Target, a DRBM domain-containing protein from a Deltaproteobacteria bacterium: MEAVLAAVYLDGGYQKLKEVVERLFGNIFMGSRSPLEFLNRDFKTRLQEFTQNEYKETPTYELEKETGPDHDKTFYVSVLVGDKKVGYGVGKSKKAAEQKAAEKALEVLQKEKNAQ

Starting antibody Fv, numbered sequentially along each chain: VH: DVQLQESGPSLVKPSQTLSLTCSVTGDSVSNGLWSWIRKFPGNRLEYMGFVDFDGYTDYNPSLKSRISITRDTSKNQYYLDLNSVTTEDTATYYCANNPPAYWGQGTLVTVSA VL: DIVLTQSPATLSVTPGNSVSLSCRASQSVDNFLHWYQQKSHESPRLLIKYASQLASGIPSRFSGSGSGTDFTLSINSVETEDFGMYFCQQSKSNPDTFGGGTKLEIK

Folding the sequences together gives this model.
Amino acid sequence: MEAVLAAVYLDGGYQKLKEVVERLFGNIFMGSRSPLEFLNRDFKTRLQEFTQNEYKETPTYELEKETGPDHDKTFYVSVLVGDKKVGYGVGKSKKAAEQKAAEKALEVLQKEKNAQ
Amino acid sequence: DVQLQESGPSLVKPSQTLSLTCSVTGDSVSNGLWSWIRKFPGNRLEYMGFVDFDGYTDYNPSLKSRISITRDTSKNQYYLDLNSVTTEDTATYYCANNPPAYWGQGTLVTVSA
Amino acid sequence: DIVLTQSPATLSVTPGNSVSLSCRASQSVDNFLHWYQQKSHESPRLLIKYASQLASGIPSRFSGSGSGTDFTLSINSVETEDFGMYFCQQSKSNPDTFGGGTKLEIK
């Protein structure tokens, strides 16, 4: 998949990549603003690696709230390390909200570590 | 561990604004959802609303015209303002995270002439 | 608003016995149902989150079950420190709402 998408980018640039990704993955952008941002993001994996290395913990995700009509729901998700909520995210899918929560958690936890 | 503590006046006159402060330690108000909940005489609990990690708010519709929840991240505090109070707003007010796992000790606010 | 109806209003029990407290929602809240204990002059204490998940630091004699509209808090072998008020709360739909409470008292 990455090799195909990279070839599209090299052949047609950012705009063409965006069109291809939207056609292939239209309903799975997970709150991303662009196809390239989606392709470069894996905050859940990065958070898992960080917390396992630093704390010997695996992050867990909790759906806190869903709002709006069935065809346009908004999801609030938290991420926990141990029993502590370390990040929160909002998105149009559970997965998009989870990625946002992981992004926030990485920011918070890295800031706390660097402040030591 | 996360700790929350309410502060503010215990007595407010009708038609005035009830203003409370929640001081948070052990976590940042920029991280998560931060709520106000009140308990009326007779043990009835009412969820008032929250401010989220980006500063956006979501209020109980019954209070929407009178309530404001704000925060000051530099002080690690968030606030409740309830306008145009009546004696029916007499209650113990709690600040809490969301979902409410950590609660302040509560502060009784009496609305009386 | 989603109405949560708790029953019974009062439950008298001898320490050592087991009890179950009921919470019924006026419409489905999926698993967005939480249980709290509140003793006199204390703040509420989260016991169970998301219908069945034991909160941190809560003894394993507490458990929760149910989904949708019917939920149960169970206390296996009630201890004297367990007496007080118990509330359910839904967080599925705005506004969040609480049940009217069940008072657990010594028989």

All structures here are computed, and every effect on binding is judged from those predictions rather than measured.

## VH Leu33 and VL Tyr50

Is binding preserved with glutamine in place of VH Leu33 and arginine in place of VL Tyr50?

No, predicted binding is reduced. In the starting design, Leu33 rests against target Tyr88 and Tyr50 hydrogen-bonds to target Glu64. The variant cannot be placed reliably on the target, and either change could be responsible. The starting design remains the current lead.

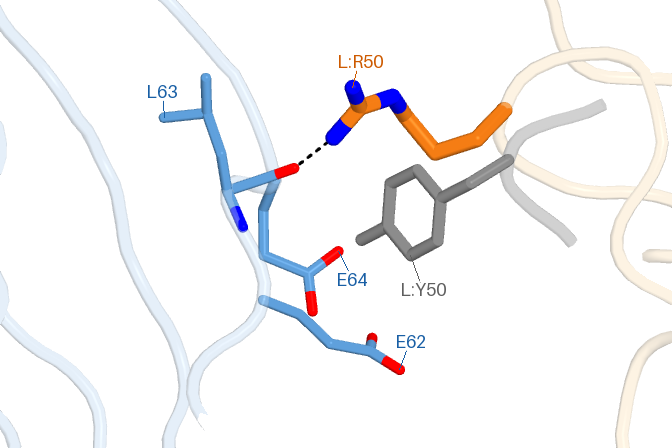
Arginine in place of VL Tyr50 near target Glu62, Leu63 and Glu64, with the old side chain gray, the new one orange and target residues blue. Only one of the repeated predictions is pictured each time, with dashes for its possible hydrogen bonds; the text goes by what most predictions agree on, which may be fewer bonds.

## VH Ser30

Does threonine in place of VH Ser30 damage the interface?

No, predicted binding holds. Neither residue in this CDR-H1 position touches the target consistently, so the extra methyl group probably matters little. VH Leu33 picks up contact with target Tyr76, but the change is not kept.

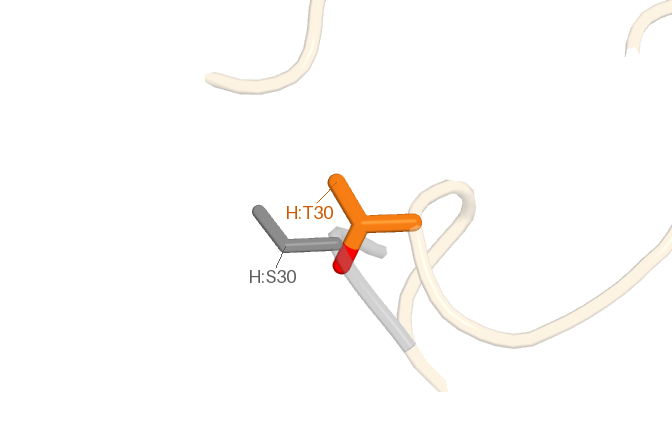
Threonine in place of VH Ser30, with no target residue close enough to draw.

## VH Phe50 and VL Phe32

Can glutamate in place of VH Phe50, with tryptophan in place of VL Phe32, be regarded as beneficial?

No, the pair is predicted to be detrimental. Phe50 lies against target Lys65 and Phe32 against target Leu63, whereas the variant has no dependable pose. Lost nonpolar surface at the first site or added bulk at the second could explain this. Both phenylalanines stay.

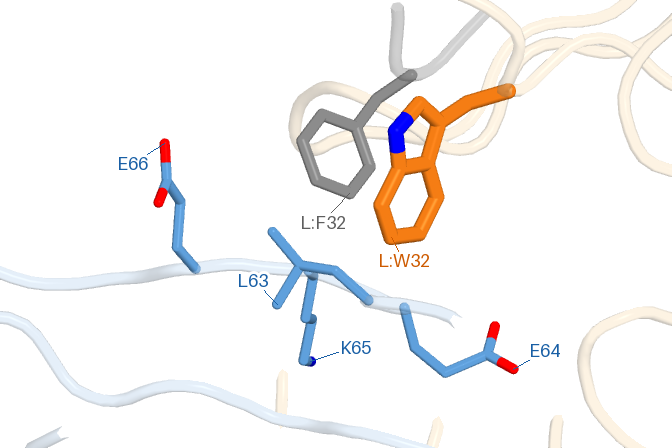
Tryptophan in place of VL Phe32, beside target Leu63, Glu64, Lys65 and Glu66.

## VH Asp54 and VL Lys49

True or false: phenylalanine in place of VH Asp54, with arginine in place of VL Lys49, alters binding very little.

False; modelled binding deteriorates. Asp54 forms a salt bridge with target Lys104, and the framework residue Lys49 forms one with target Glu62. Phenylalanine removes a charge, while arginine keeps one but reshapes it. With the variant's position uncertain, their effects cannot be separated, and neither is adopted.

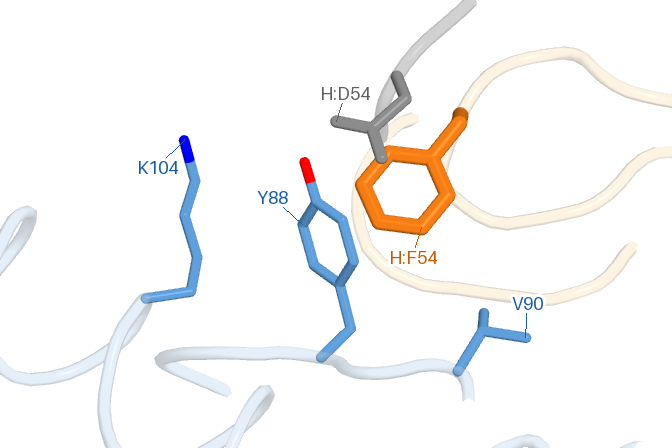
Phenylalanine in place of VH Asp54, near target Tyr88, Val90 and Lys104.

## VL Lys92 and Asp96

Could methionine in place of VL Lys92 and leucine in place of VL Asp96 boost affinity?

No, they are expected to reduce it. These CDR-L3 residues pair with opposite charges on a target strand, Lys92 with Glu66 and Asp96 with Lys65. Uncharged side chains cannot make those salt bridges, which may be why no convincing complex emerges. The current lead stands.

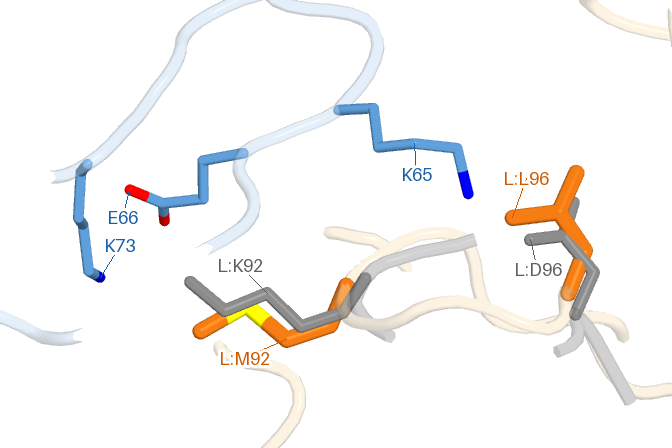
Methionine in place of VL Lys92 and leucine in place of VL Asp96, laid onto the earlier pose beside target Lys65, Glu66 and Lys73.

## VH Gly32

How does the variant with phenylalanine in place of VH Gly32 rank against the current lead?

The two are level in predicted binding. Glycine only grazes target Tyr88, while the new ring packs against it, and VH Leu33 reaches target Tyr76. However, VH Phe53 and Asp54 both lose hold of target Lys104. Gains and losses may cancel, and glycine stays.

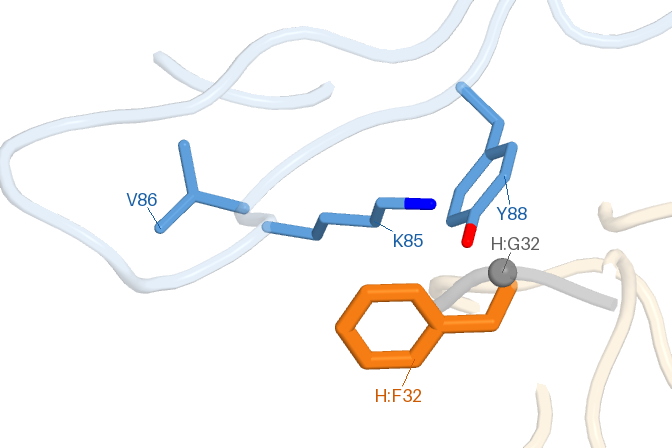
Phenylalanine in place of VH Gly32, beside target Lys85, Val86 and Tyr88.

## VL Lys92

Is binding preserved with asparagine in place of VL Lys92?

No, computed binding drops, and the pose becomes uncertain. Lysine sits near the like charge of target Lys73, but it also packs against target Glu66 and forms a salt bridge with it. Asparagine is shorter and neutral, so losing that pairing probably outweighs any relief from repulsion. Lysine is retained.

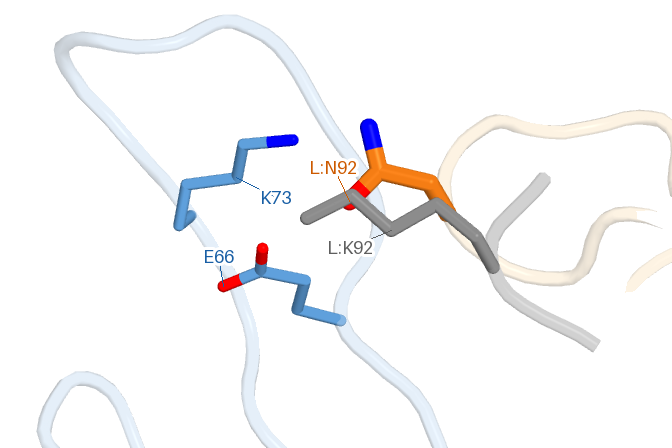
Asparagine in place of VL Lys92, near target Glu66 and Lys73.

## VH Asp52

Does tryptophan in place of VH Asp52 damage the interface?

Yes, predicted binding suffers. Asp52 has no consistent target contact in the current lead, so no lost interaction explains why the variant lacks a trustworthy pose. The large indole may crowd the interface or distort CDR-H2. Aspartate stays.

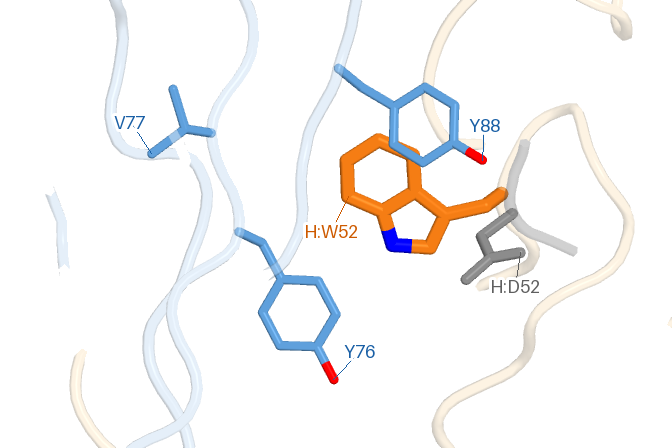
Tryptophan in place of VH Asp52, near target Tyr76, Val77 and Tyr88.

## VL Ser91

Can glycine in place of VL Ser91 be regarded as beneficial?

No, it is inconsequential in the predictions. Serine brushes target Glu64 and Lys65, glycine brushes only Lys65, and VL Phe32 gains contact with target Glu66. The serine hydroxyl seems to contribute little, and the current lead is unchanged.

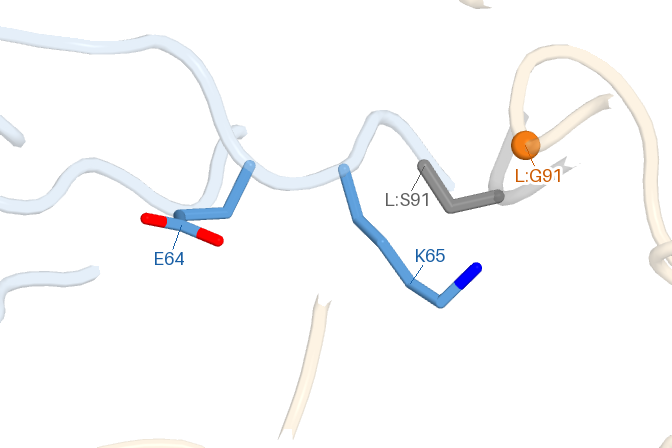
Glycine in place of VL Ser91, beside target Glu64 and Lys65.

## VL Ser91 again

True or false: glutamate in place of VL Ser91 alters binding very little.

False; predicted binding deteriorates. Serine's light touch on target Glu64 and Lys65 gives way to an unresolved pose. Since glycine is tolerated, the likely trouble is added size or a negative charge near Glu64. Serine remains.

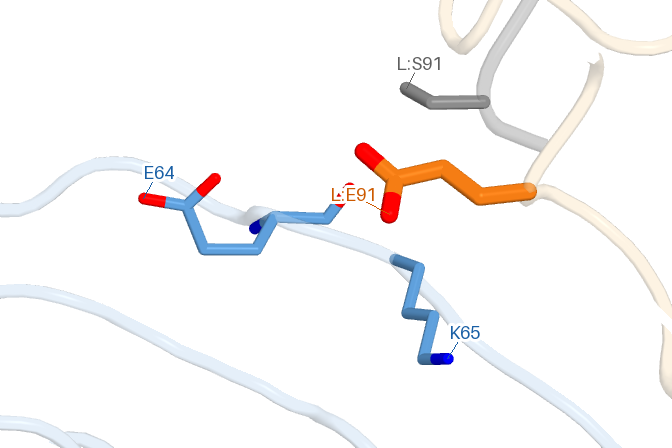
Glutamate in place of VL Ser91, beside target Glu64 and Lys65.

## VH Trp34 and Asp58

Could arginine in place of VH Trp34 and histidine in place of VH Asp58 boost affinity?

Yes, they are predicted to boost it. Neither old residue touches the target steadily, nor does Arg34, but His58 hydrogen-bonds to target Tyr76. VH Asp52 now also hydrogen-bonds to that tyrosine, and both it and VH Leu33 pack against it.

Meanwhile, VH Asp54 loses its salt bridge with target Lys104. VL Lys92 stops packing on target Glu66, and VL Asp30 no longer sits near that like charge. The closer hold on Tyr76 plausibly explains the gain, though neither change is tested alone. Both enter the current lead.

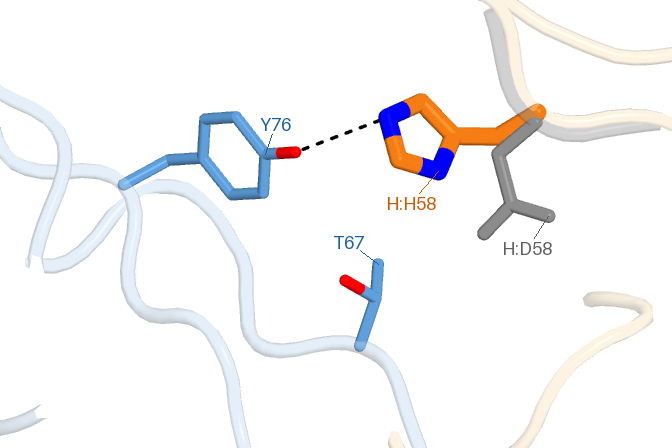
Histidine in place of VH Asp58 near target Thr67 and Tyr76, with the old binder laid onto the new pose.

## VH Leu33

How does the variant with tyrosine in place of VH Leu33 rank against the current lead?

It falls far below in predicted binding. Leu33 by now nestles against target Glu64, Lys65 and Tyr76. A long, rigid ring probably cannot fit the same space, and no reliable complex is found. Leucine stays.

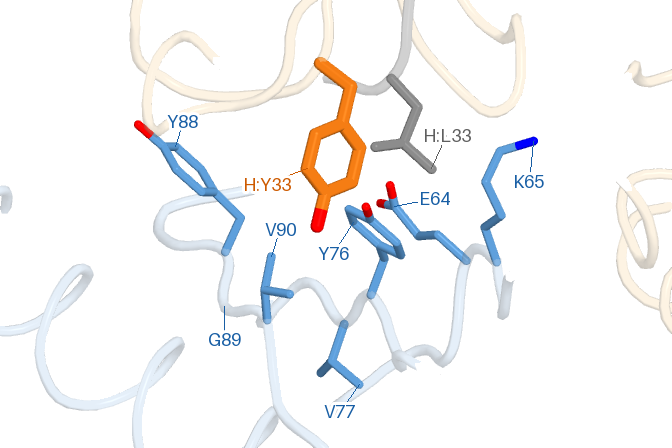
Tyrosine in place of VH Leu33, among target residues including Glu64, Lys65, Tyr76 and Tyr88.

## VH Asn31 and VL Lys92

Is binding preserved with phenylalanine in place of VH Asn31 and glutamate in place of VL Lys92?

No, modelled binding is reduced. Asn31 lies against target Lys85, with a backbone hydrogen bond between them, and Lys92 sits near target Lys73. Glutamate might attract Lys73, but it could also repel target Glu66. The pose is too uncertain to blame either change, and both are dropped.

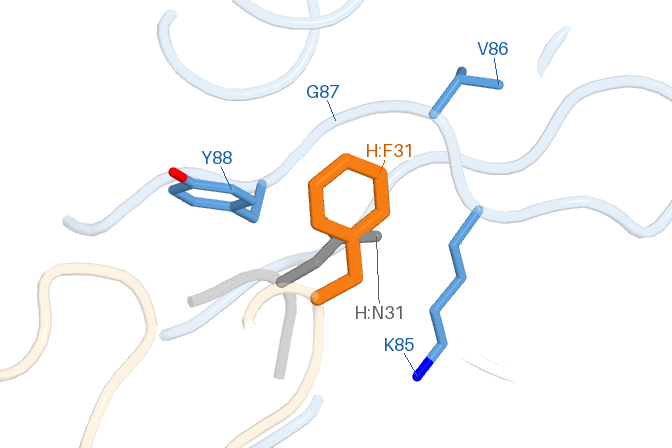
Phenylalanine in place of VH Asn31, beside target Lys85, Val86, Gly87 and Tyr88.

## VH Asn31

Does glutamine in place of VH Asn31 damage the interface?

No, binding is expected to hold. The longer amide trades the contacts with target Lys85 for packing on target Tyr88, while VL Lys92 gains a salt bridge with target Asp70. The exchange appears even, so asparagine is kept.

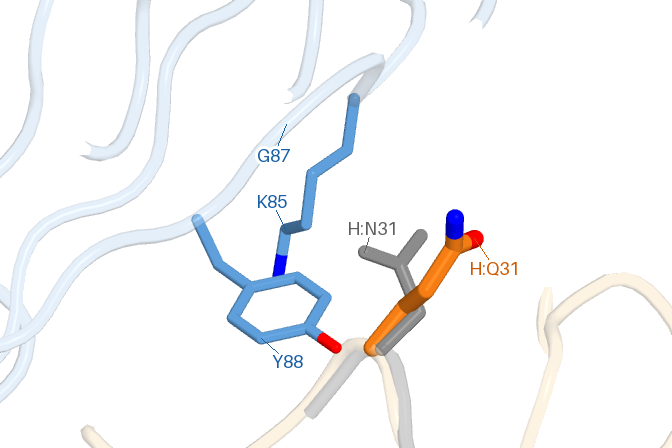
Glutamine in place of VH Asn31, beside target Lys85, Gly87 and Tyr88.

## VH Phe53

Can tyrosine in place of VH Phe53 be regarded as beneficial?

Yes, it is predicted to be beneficial. The ring keeps its packing on target Tyr76 and Tyr88, and now also meets target Val90 and hydrogen-bonds to target Glu64. Elsewhere, VL Tyr50 gains contact with target Leu63, and VL Lys92 a backbone hydrogen bond with target Lys73. The hydroxyl seems well suited to an aromatic patch with an acidic edge. Tyr53 joins the current lead.

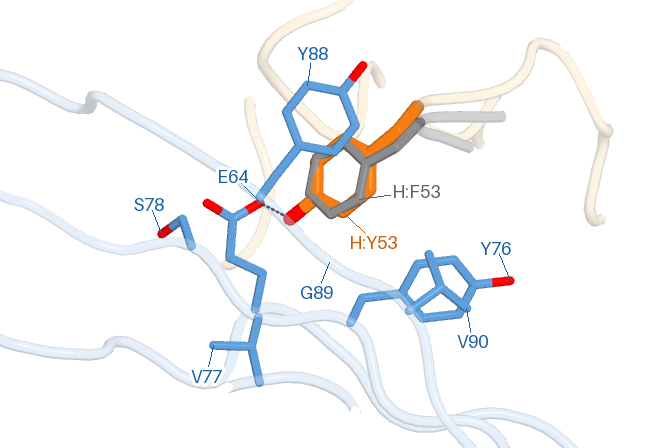
Tyrosine in place of VH Phe53, among target residues including Glu64, Tyr76, Tyr88 and Val90.

## VH Leu33 again

True or false: asparagine in place of VH Leu33 alters binding very little.

False; predicted binding deteriorates sharply. Leucine packs against target Glu64, Lys65 and Tyr76, while the asparagine variant settles into no credible pose. Asparagine is similarly branched but polar, so together with the tyrosine result this suggests a site needing both moderate size and nonpolar character. Leucine is retained.

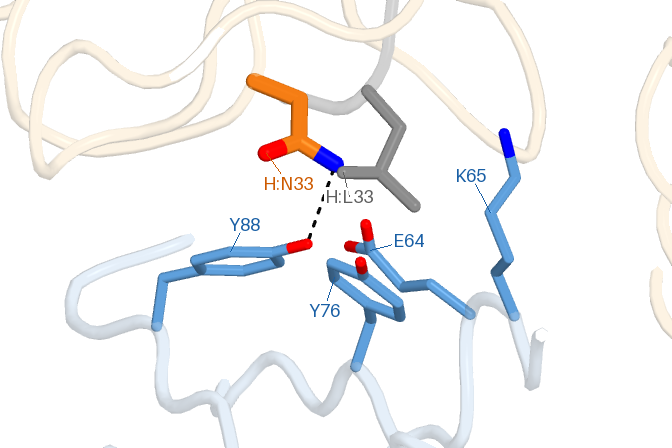
Asparagine in place of VH Leu33, beside target Glu64, Lys65, Tyr76 and Tyr88.

## VL Phe32

Could methionine in place of VL Phe32 boost affinity?

Yes, the predicted boost is large. Phenylalanine touches target Leu63 and Glu66, while methionine keeps only Leu63. Elsewhere, VH Tyr53 gains a hydrogen bond to target Lys85, VH His58 packs on target Thr67, and VL Lys49 packs on target Glu62. VH Pro99 loses contact with target Glu64, and VL Lys92 its hydrogen bond with Lys73.

Methionine's own contacts do not explain so large a gain, but its slimmer, flexible chain may let the whole Fv seat better. The change is kept.

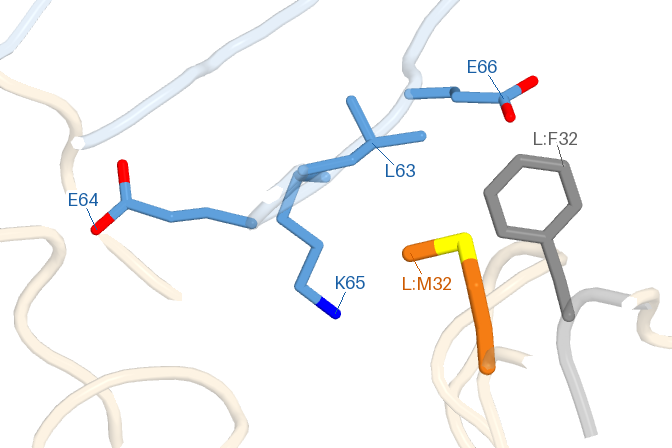
Methionine in place of VL Phe32, beside target Leu63, Glu64, Lys65 and Glu66.

## What the target asks of a binder

The best design overall carries VH Arg34, Tyr53 and His58 and VL Met32, and is predicted with a confident interface to bind far better than the start: VH: DVQLQESGPSLVKPSQTLSLTCSVTGDSVSNGLRSWIRKFPGNRLEYMGFVDYDGYTHYNPSLKSRISITRDTSKNQYYLDLNSVTTEDTATYYCANNPPAYWGQGTLVTVSA VL: DIVLTQSPATLSVTPGNSVSLSCRASQSVDNMLHWYQQKSHESPRLLIKYASQLASGIPSRFSGSGSGTDFTLSINSVETEDFGMYFCQQSKSNPDTFGGGTKLEIK

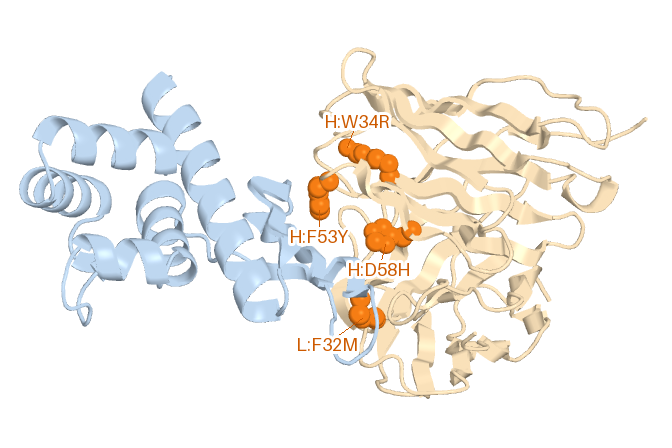
The final complex, with the target pale blue, the binder pale orange and side chains that differ from the start as orange spheres.

The predictions favor surrounding target Tyr76 with a compact nonpolar leucine at VH 33, hydrogen-bonding aspartate and histidine at VH 52 and 58, and tyrosine at VH 53, which also reaches target Glu64, Lys85 and Tyr88.

Along the target strand from Glu62 to Thr67, they favor matched charges: VL Lys49 for Glu62, VL Asp96 for Lys65 and VL Lys92 for Glu66. A flexible, nonpolar methionine at VL 32 suits target Leu63, whose backbone hydrogen-bonds to VL Tyr50, while the ring of VH Phe50 covers target Lys65 and Thr67.

The predictions argue most strongly against a bulky or polar residue at VH 33, and also against tryptophan at VH 52, glutamate at VL 91 and removing the positive charge at VL 92. VH 30, 31 and 32 tolerate some changes, but with no expected gain.